# Design review: a helical minibinder against RuvX

This site on RuvX, a Holliday junction resolvase from Actinomycetaceae, poses a problem of mixed chemistry. A largely nonpolar loop runs between acidic residues, and the neighbouring helices present leucines among arginines and glutamates. A binder has to cover the greasy surface while accommodating charges of both signs.

Target sequence: MASCRCSSERSGVLRPGARIGLDIGSARIGVAFAPGDAAVAIPLEYVPAKPRKRALRLITKQVRERGAIEVVVGLPKHLNGTEGESAHLVREFSAALATMLPDVRLCLVDERRSTIAAKELLHERGIQEKEQRLLIDSVAAQVILEHALEVERVSAKPPGEEIRVMNLDERGDDEQQ

The starting design has 69 residues and meets the site with two helices.

Starting sequence: SDRILRRLESFLRDLLRTLRAARKQIRARHAARGGGDDDVEREFRTVARHRLPLYAHAFLRYVRRVAAQ

This is the structural model for those sequences.
Amino acid sequence: MASCRCSSERSGVLRPGARIGLDIGSARIGVAFAPGDAAVAIPLEYVPAKPRKRALRLITKQVRERGAIEVVVGLPKHLNGTEGESAHLVREFSAALATMLPDVRLCLVDERRSTIAAKELLHERGIQEKEQRLLIDSVAAQVILEHALEVERVSAKPPGEEIRVMNLDERGDDEQQ
Amino acid sequence: SDRILRRLESFLRDLLRTLRAARKQIRARHAARGGGDDDVEREFRTVARHRLPLYAHAFLRYVRRVAAQ
């Protein structure tokens, strides 16, 4: 059997490295993690969204400690594909996060159905609605992350809309010219 | 194989890390209300019972995907 038959790269190969998934809300941020072989995601404990600077530091710490190569952020859109206030909150937080993680790919993926899918998953596991409130955000992040991984498996390309930010706001002494 | 066993170990480690974080949050909430240790342990057992199936399901999906390769 020739090693060239390992062309299964075309059907299931992901870039090696861990990923973090985020479901950014106004009160809580759901967090999910996919280990280095990135085959599946698991939910982690949520992070309180406020104060914002602490939330950014806690997420940055998770990304660094787990050696993530990519952060996948759900972008809430209206069903017609337009963006509202929730999307603006997500984009603002993601831009700030990107300045703290310049060496990590940060991308936005469509998450219009992730909360519905998270509720269904928790229901299938017998978790009652009153207990879902503390789990739903990280299970939604898990759904978001697993969708992005599947998109990458199928396309062989990194998923989502990449966020790139110059470090102008952090230090203005960089002699950028 | 060693790959599957290492992944199981890492999932268990992450589960324990998550449970420790949850217990800490539960204690803080009950301390703020003057709650006792029995209330903390009861809530923690409920949280733990819900976390385990999520991790078990993720591990089973991992095994299926490795076997499909």
């Amino acid at each position: 059997m020739a090693s060239c038959r390992c062309s299964s790269e075309r059907s299931g190969v992901l870039r090696p490295g861990a990923r973090i998934g985020l479901d950014i809300g106004s009160a809580r941020i759901g967090v999910a993690f996919a280990p280095g072989d990135a085959a599946v995601a698991i939910p982690l404990e949520y992070v309180p969204a406020k104060p914002r600077k602490r939330a950014l530091r806690l997420i940055t710490k998770q990304v660094r400690e787990r050696g993530a190569i990519e952060v996948v952020v759900g972008l809430p859109k209206h069903l017609n594909g337009t963006e509202g206030e929730s999307a603006h909150l997500v984009r603002e937080f993601s831009a700030a996060l990107a300045t703290m993680l310049p060496d990590v790919r940060l991308c936005l993926v469509d998450e219009r159905r992730s909360t519905i899918a998270a509720k269904e998953l928790l229901h299938e596991r017998g978790i009652q609605e009153k207990e879902q409130r503390l789990l739903i955000d990280s299970v939604a992040a898990q759904v978001i992350l697993e969708h992005a991984l599947e998109v990458e498996r199928v396309s062989a390309k990194p998923p989502g809309e990449e966020i790139r930010v110059m470090n102008l706001d952090e230090r203005g002494d960089d002699e950028q010219q | 194989s060693d790959r599957i066993l290492r992944r199981l170990e890492s999932f268990l480690r992450d589960l324990l890390r998550t449970l420790r974080a949850a217990r800490k949050q539960i204690r803080a909430r009950h301390a703020a209300r003057g709650g006792g240790d029995d209330d903390v342990e009861r809530e923690f057992r409920t949280v733990a019972r819900h976390r385990l199936p999520l991790y078990a399901h993720a591990f089973l999906r991992y095994v299926r995907r490795v076997a499909a390769q």

Every gain, loss or lack of change described here, like every structure, is computed rather than measured. Each mutant is made from and compared with the template, meaning the best design up to that point.

## The target loop from Pro35 to Ile42

A58D with Y62L, both in helix 2, underperforms the starting design by a wide margin in silico. Binder Ala58 lightly touches target Val40, Ala41 and Ile42, while binder Tyr62 rests on target Ala39 and Val40. The mutant cannot be placed reliably. A carboxylate beside nonpolar residues and the loss of a ring could each be costly, but their effects are not separated.

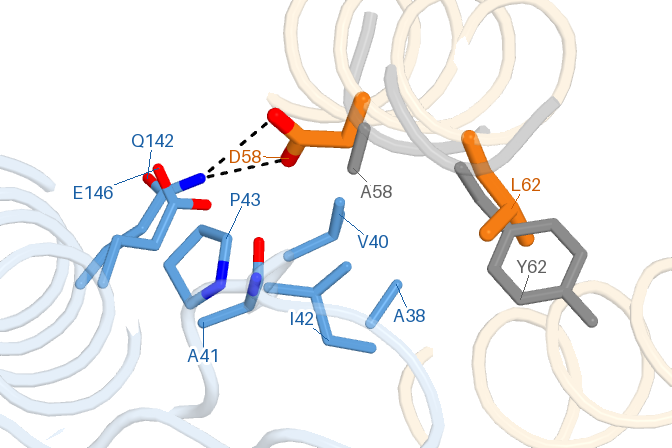
A58D and Y62L near target Val40, Ala41 and Ile42, with old side chains in gray, new ones in orange and target residues in blue. Only one of the repeated predictions is pictured each time, with dashes for its possible hydrogen bonds; some don't hold up in repeat predictions, and the text doesn't count them.

Y62R on its own is expected to be a weaker binder. With no dependable model of the complex, the arginine's contacts are unknown. A flexible, charged side chain probably covers target Ala39 and Val40 less well than the tyrosine ring does.

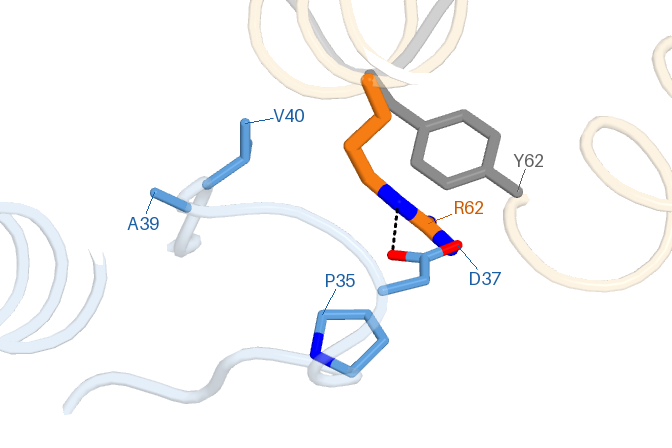
Y62R beside target Pro35, Asp37, Ala39 and Val40.

In helix 1, F11D with D14E is predicted to be severely damaging. Binder Phe11 lies across target Pro35, Val40 and Ile42, and binder Asp14 touches Ile42 while forming a salt bridge with target Arg66. The mutant's placement is again uncertain. Putting a charge on that hydrophobic patch seems the likelier cause, though the longer acid at position 14 may contribute.

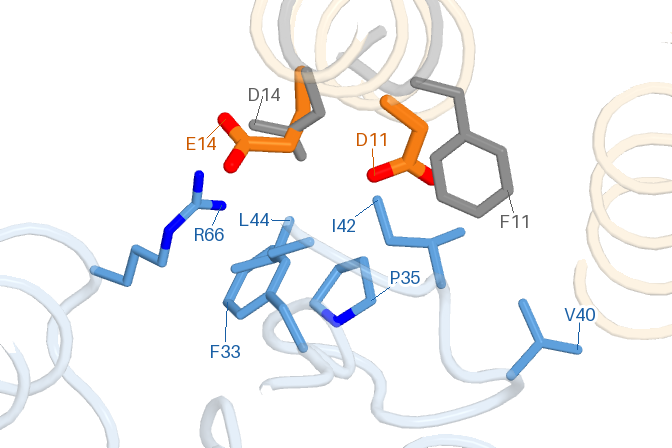
F11D and D14E, laid onto the template's pose, near target Pro35, Val40, Ile42 and Arg66.

With R7H, predicted affinity is lower. Binder Arg7 leans on target Pro35 and pairs with target Asp37, whereas histidine only grazes Asp37. Binder Phe11 also loses target Val40, and binder Asp14 loses target Ile42. The shorter, mostly neutral histidine presumably cannot replace the salt bridge, and the starting design remains the template.

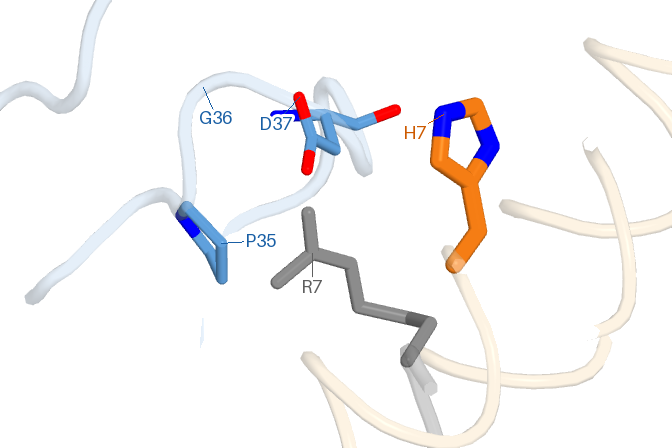
R7H next to target Pro35, Gly36 and Asp37.

## The target's charged border: Glu45, Asp37 and Arg66

Q25N, further along helix 1, greatly outperforms the starting design in silico and becomes the template. The shorter amide trades a faint contact with target Tyr46 for a faint one with target Glu45. Elsewhere, binder Arg7, Leu15 and Arg17 gain packing against target Asp37, Ile42 and Arg66 respectively, while binder Arg7, Asp14 and Thr18 lose it against target Pro35, Ile42 and Glu45. The helix appears to resettle, but these exchanges do not explain so large a gain.

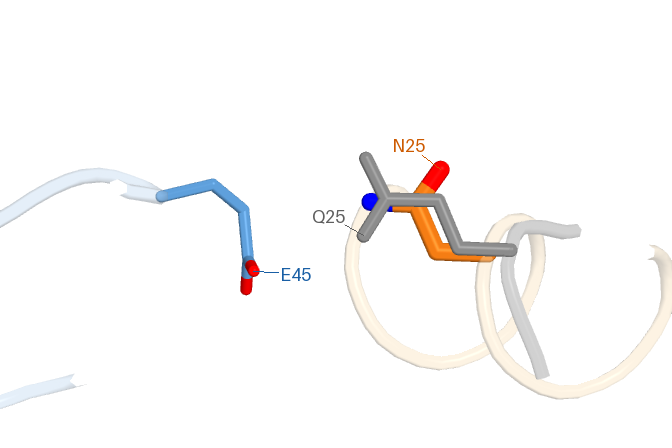
Q25N near target Glu45, with the previous binder laid onto the new pose.

R51P is expected to hurt badly. Binder Arg51 forms a salt bridge with target Glu45 and lies against target Leu135, while proline keeps no lasting contact. Proline also lacks the backbone NH needed for helical hydrogen bonding, so it may distort helix 2 as well.

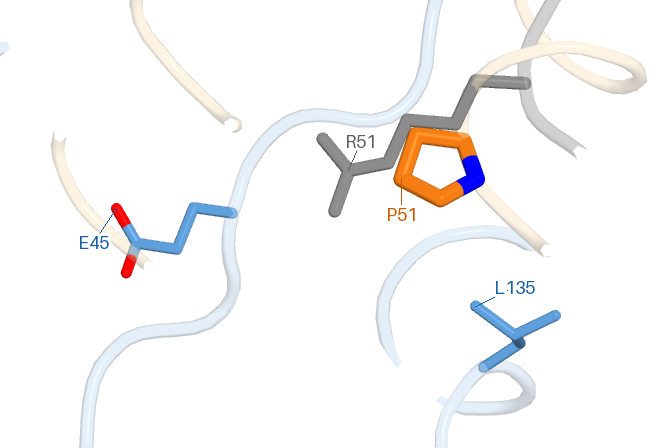
R51P with target Glu45 and Leu135.

The mutant combining R7H and E43H underperforms the template in silico. Binder His7 now touches and hydrogen-bonds to target Asp37, but the salt bridge is gone. Binder position 43, in helix 2, has no persistent contact before or after. Together with the single R7H mutant, this suggests that Asp37 prefers a charged partner.

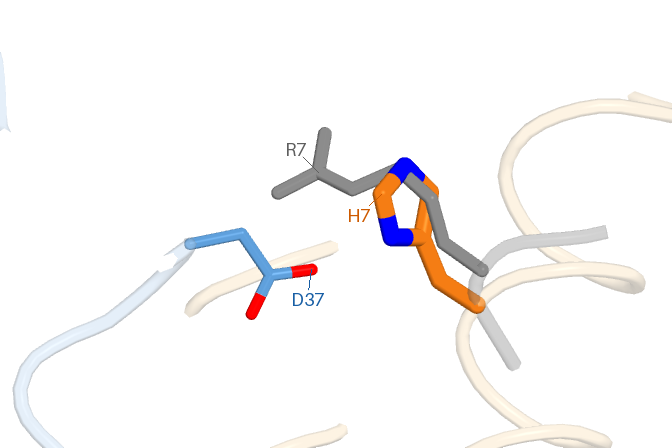
R7H facing target Asp37.

Predicted affinity is lower with R17P. Binder Arg17 lies against target Arg66 despite their like charges, and proline only brushes it. Neither the removal of that repulsion nor a new backbone hydrogen bond between binder Asp14 and Arg66 is enough, probably because proline strains the middle of helix 1.

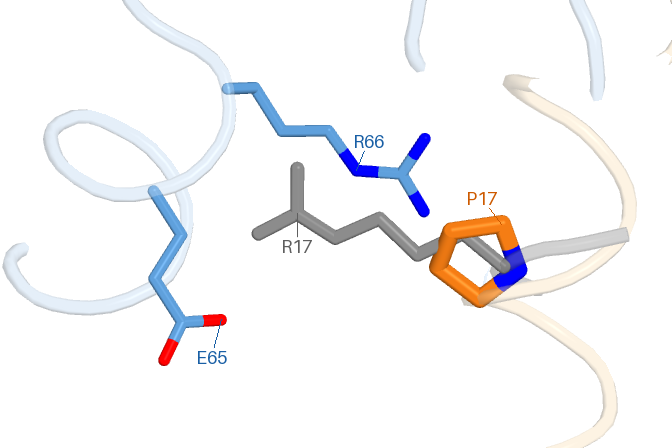
R17P opposite target Glu65 and Arg66.

## Around target Val40 and Arg125

Y62D is expected to be a much weaker binder. In this template, binder Tyr62 hydrogen-bonds to target Asp37 and covers Asp37, Ala38 and Val40. Aspartate gives up those contacts and sets a negative charge near Asp37, while binder Phe11 loses target Pro35 and Val40. Since arginine also fares poorly here, the missing phenol ring probably matters in addition to the repulsion.

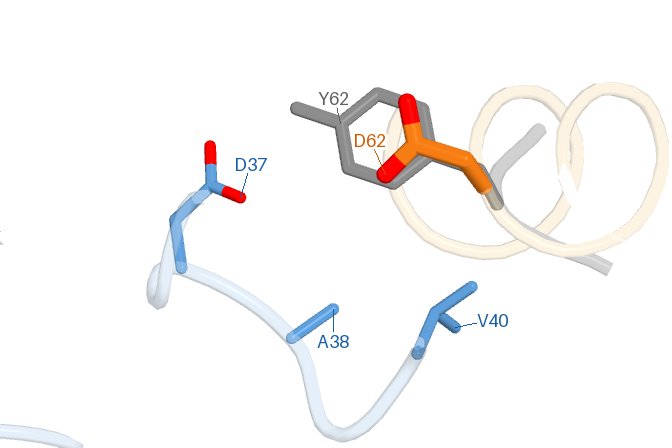
Y62D beside target Asp37, Ala38 and Val40.

The substitution A58G is predicted to be damaging. Alanine skims target Val40 and Ala41, and glycine skims Val40 and Ile42, so direct contacts explain little. Helix 1 both gains and loses contacts. Glycine's flexibility may destabilize helix 2 where it passes the loop.

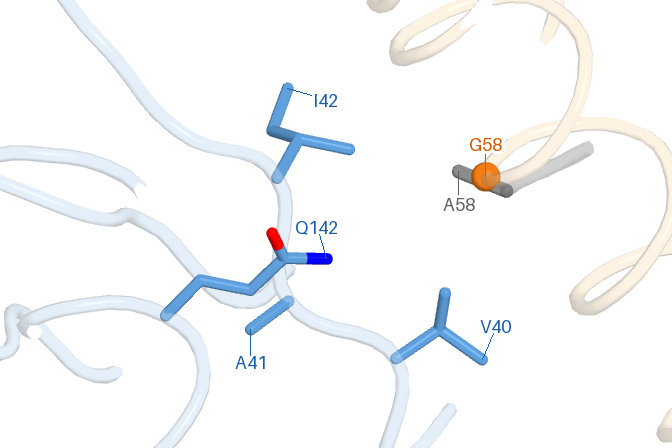
A58G near target Val40, Ala41, Ile42 and Gln142.

F11W with H57Y is predicted to be advantageous, and both substitutions enter the template. Binder Trp11 keeps an aromatic ring on target Pro35 and Ile42, though not on Val40 in this model. Binder Tyr57 reaches target Arg125, where His57 has no stable contact in the preceding template, and aromatic rings generally suit arginine side chains. Binder Arg3 also gains a salt bridge and a backbone hydrogen bond to target Asp37, as a few other helix 1 contacts lapse. Neither substitution can be credited alone.

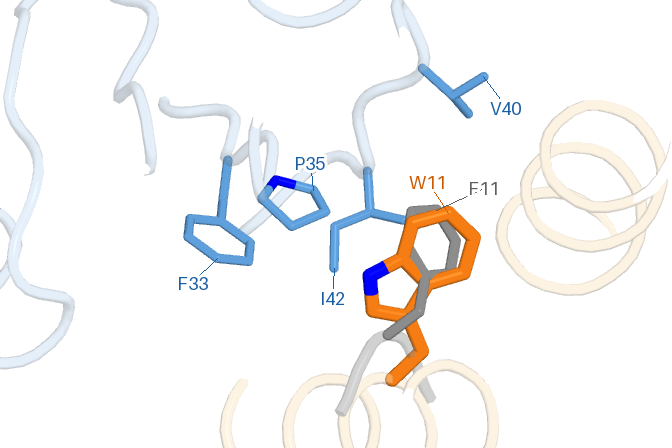
F11W among target Phe33, Pro35, Val40 and Ile42, with the previous binder laid onto the new pose.

For R7P with A21P, predicted affinity is far lower. In the template, binder Arg7 engages target Pro35 and Asp37, and binder Ala21 sits against target Glu45. The mutant yields no trustworthy binding geometry. Two prolines probably disrupt helix 1, on top of removing the arginine's salt bridge.

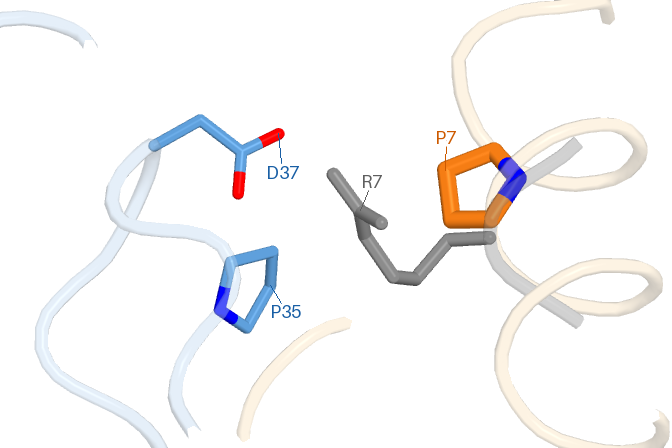
R7P, laid onto the template's pose, near target Pro35 and Asp37.

## The target stretch from Pro43 to Tyr46

R51F is expected to be a stronger binder and becomes the template. Binder Arg51 offers a salt bridge to target Glu45, a hydrogen bond to the backbone of target Leu44 and contact with target Leu135. Phenylalanine forgoes both polar interactions and nestles against Pro43, Leu44 and Leu135. Burying these nonpolar target residues plausibly repays more than polar bonds that must compete with water.

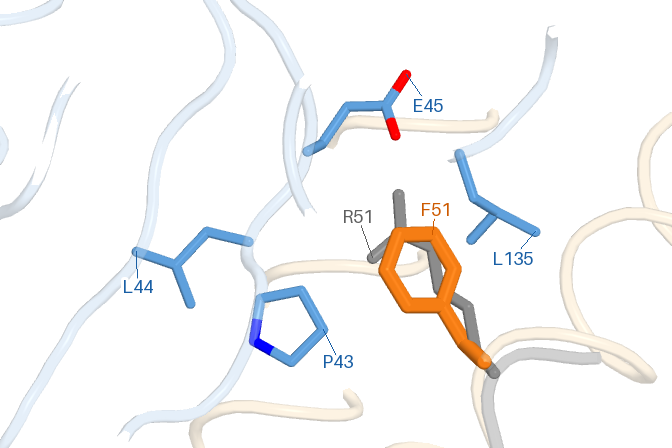
R51F among target Pro43, Leu44, Glu45 and Leu135.

R29E is predicted to be tolerated, with essentially no change, and is not carried forward. Both side chains hydrogen-bond from helix 1 to target Tyr46. The glutamate adds salt bridges to target Arg28 and Arg133, and binder Glu43 also pairs with Arg133. Meanwhile, binder His50 and Phe51 lose packing against target Glu131 and Leu44 respectively. The gains and losses may cancel, or the new ion pairs may simply be worth little.

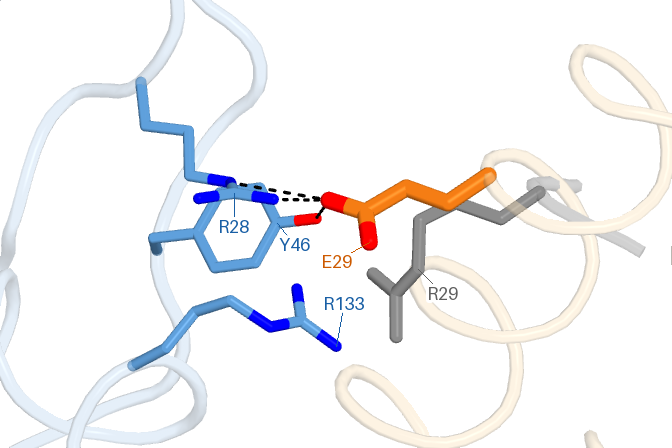
R29E with target Arg28, Tyr46 and Arg133.

T18N with E43L underperforms heavily in silico. Binder Thr18 rests against target Leu44 and Glu45, whereas asparagine keeps Leu44 and hydrogen-bonds to the Glu45 backbone. Binder position 43 loses a marginal contact with target Leu134, and binder Trp11 loses the contact with target Val40 that it has in this template. These modest changes do not readily account for so large a drop, and neither substitution is tested alone.

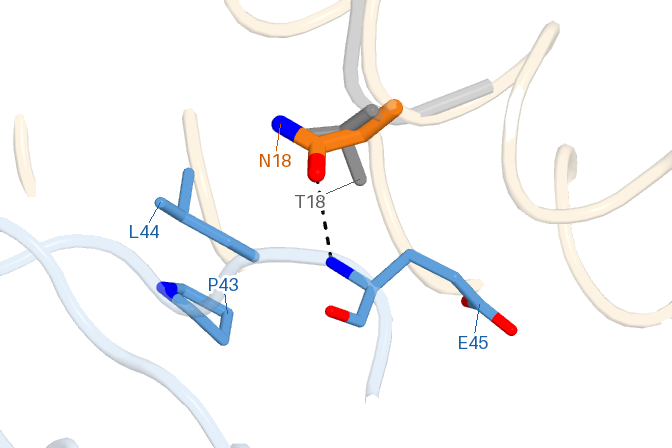
T18N beside target Pro43, Leu44 and Glu45.

## The whole interface

The best design carries F11W, Q25N, R51F and H57Y. It far outperforms the starting design in silico, and its interface is modelled with confidence.

Final sequence: SDRILRRLESWLRDLLRTLRAARKNIRARHAARGGGDDDVEREFRTVARHFLPLYAYAFLRYVRRVAAQ

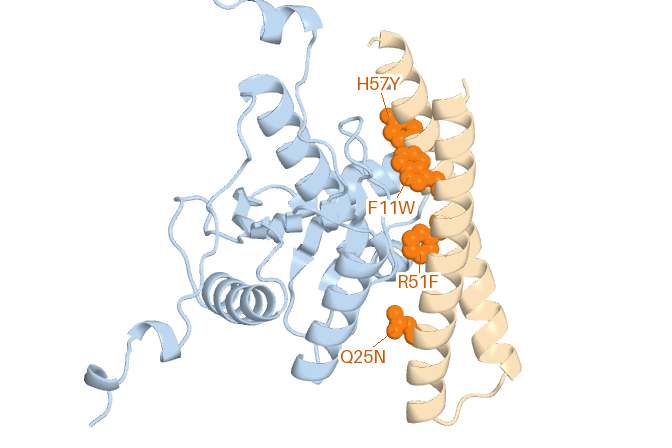
The final complex, with the target in pale blue, the binder in pale orange and side chains that differ from the start as orange spheres.

The predictions favor aromatic cover for the target's nonpolar loop. Binder Trp11 lies over target Pro35, Val40 and Ile42, binder Phe51 spans target Pro43, Leu44 and Leu135, and binder Tyr62 covers target Ala38 and Val40 while hydrogen-bonding to Asp37. Binder Tyr57 meets target Arg125, although it and Trp11 are supported only as a pair. Binder His50, Leu54, Tyr55 and Arg61 also line the interface but remain untested.

At the edges, the models favor arginine at binder position 7 to pair with target Asp37. They also favor the short amide of binder Asn25, which in the final complex hydrogen-bonds to target Glu45 and the backbone of Tyr46. Alanine is the preferred residue of those tried at binder position 58, and keeping binder Asp14 and Thr18 is prudent, though that evidence comes only from double mutants.

The predictions argue against prolines in either helix, glycine at position 58, and charged side chains at position 62 and probably at 11 and 58. Additional peripheral salt bridges do not necessarily raise predicted affinity.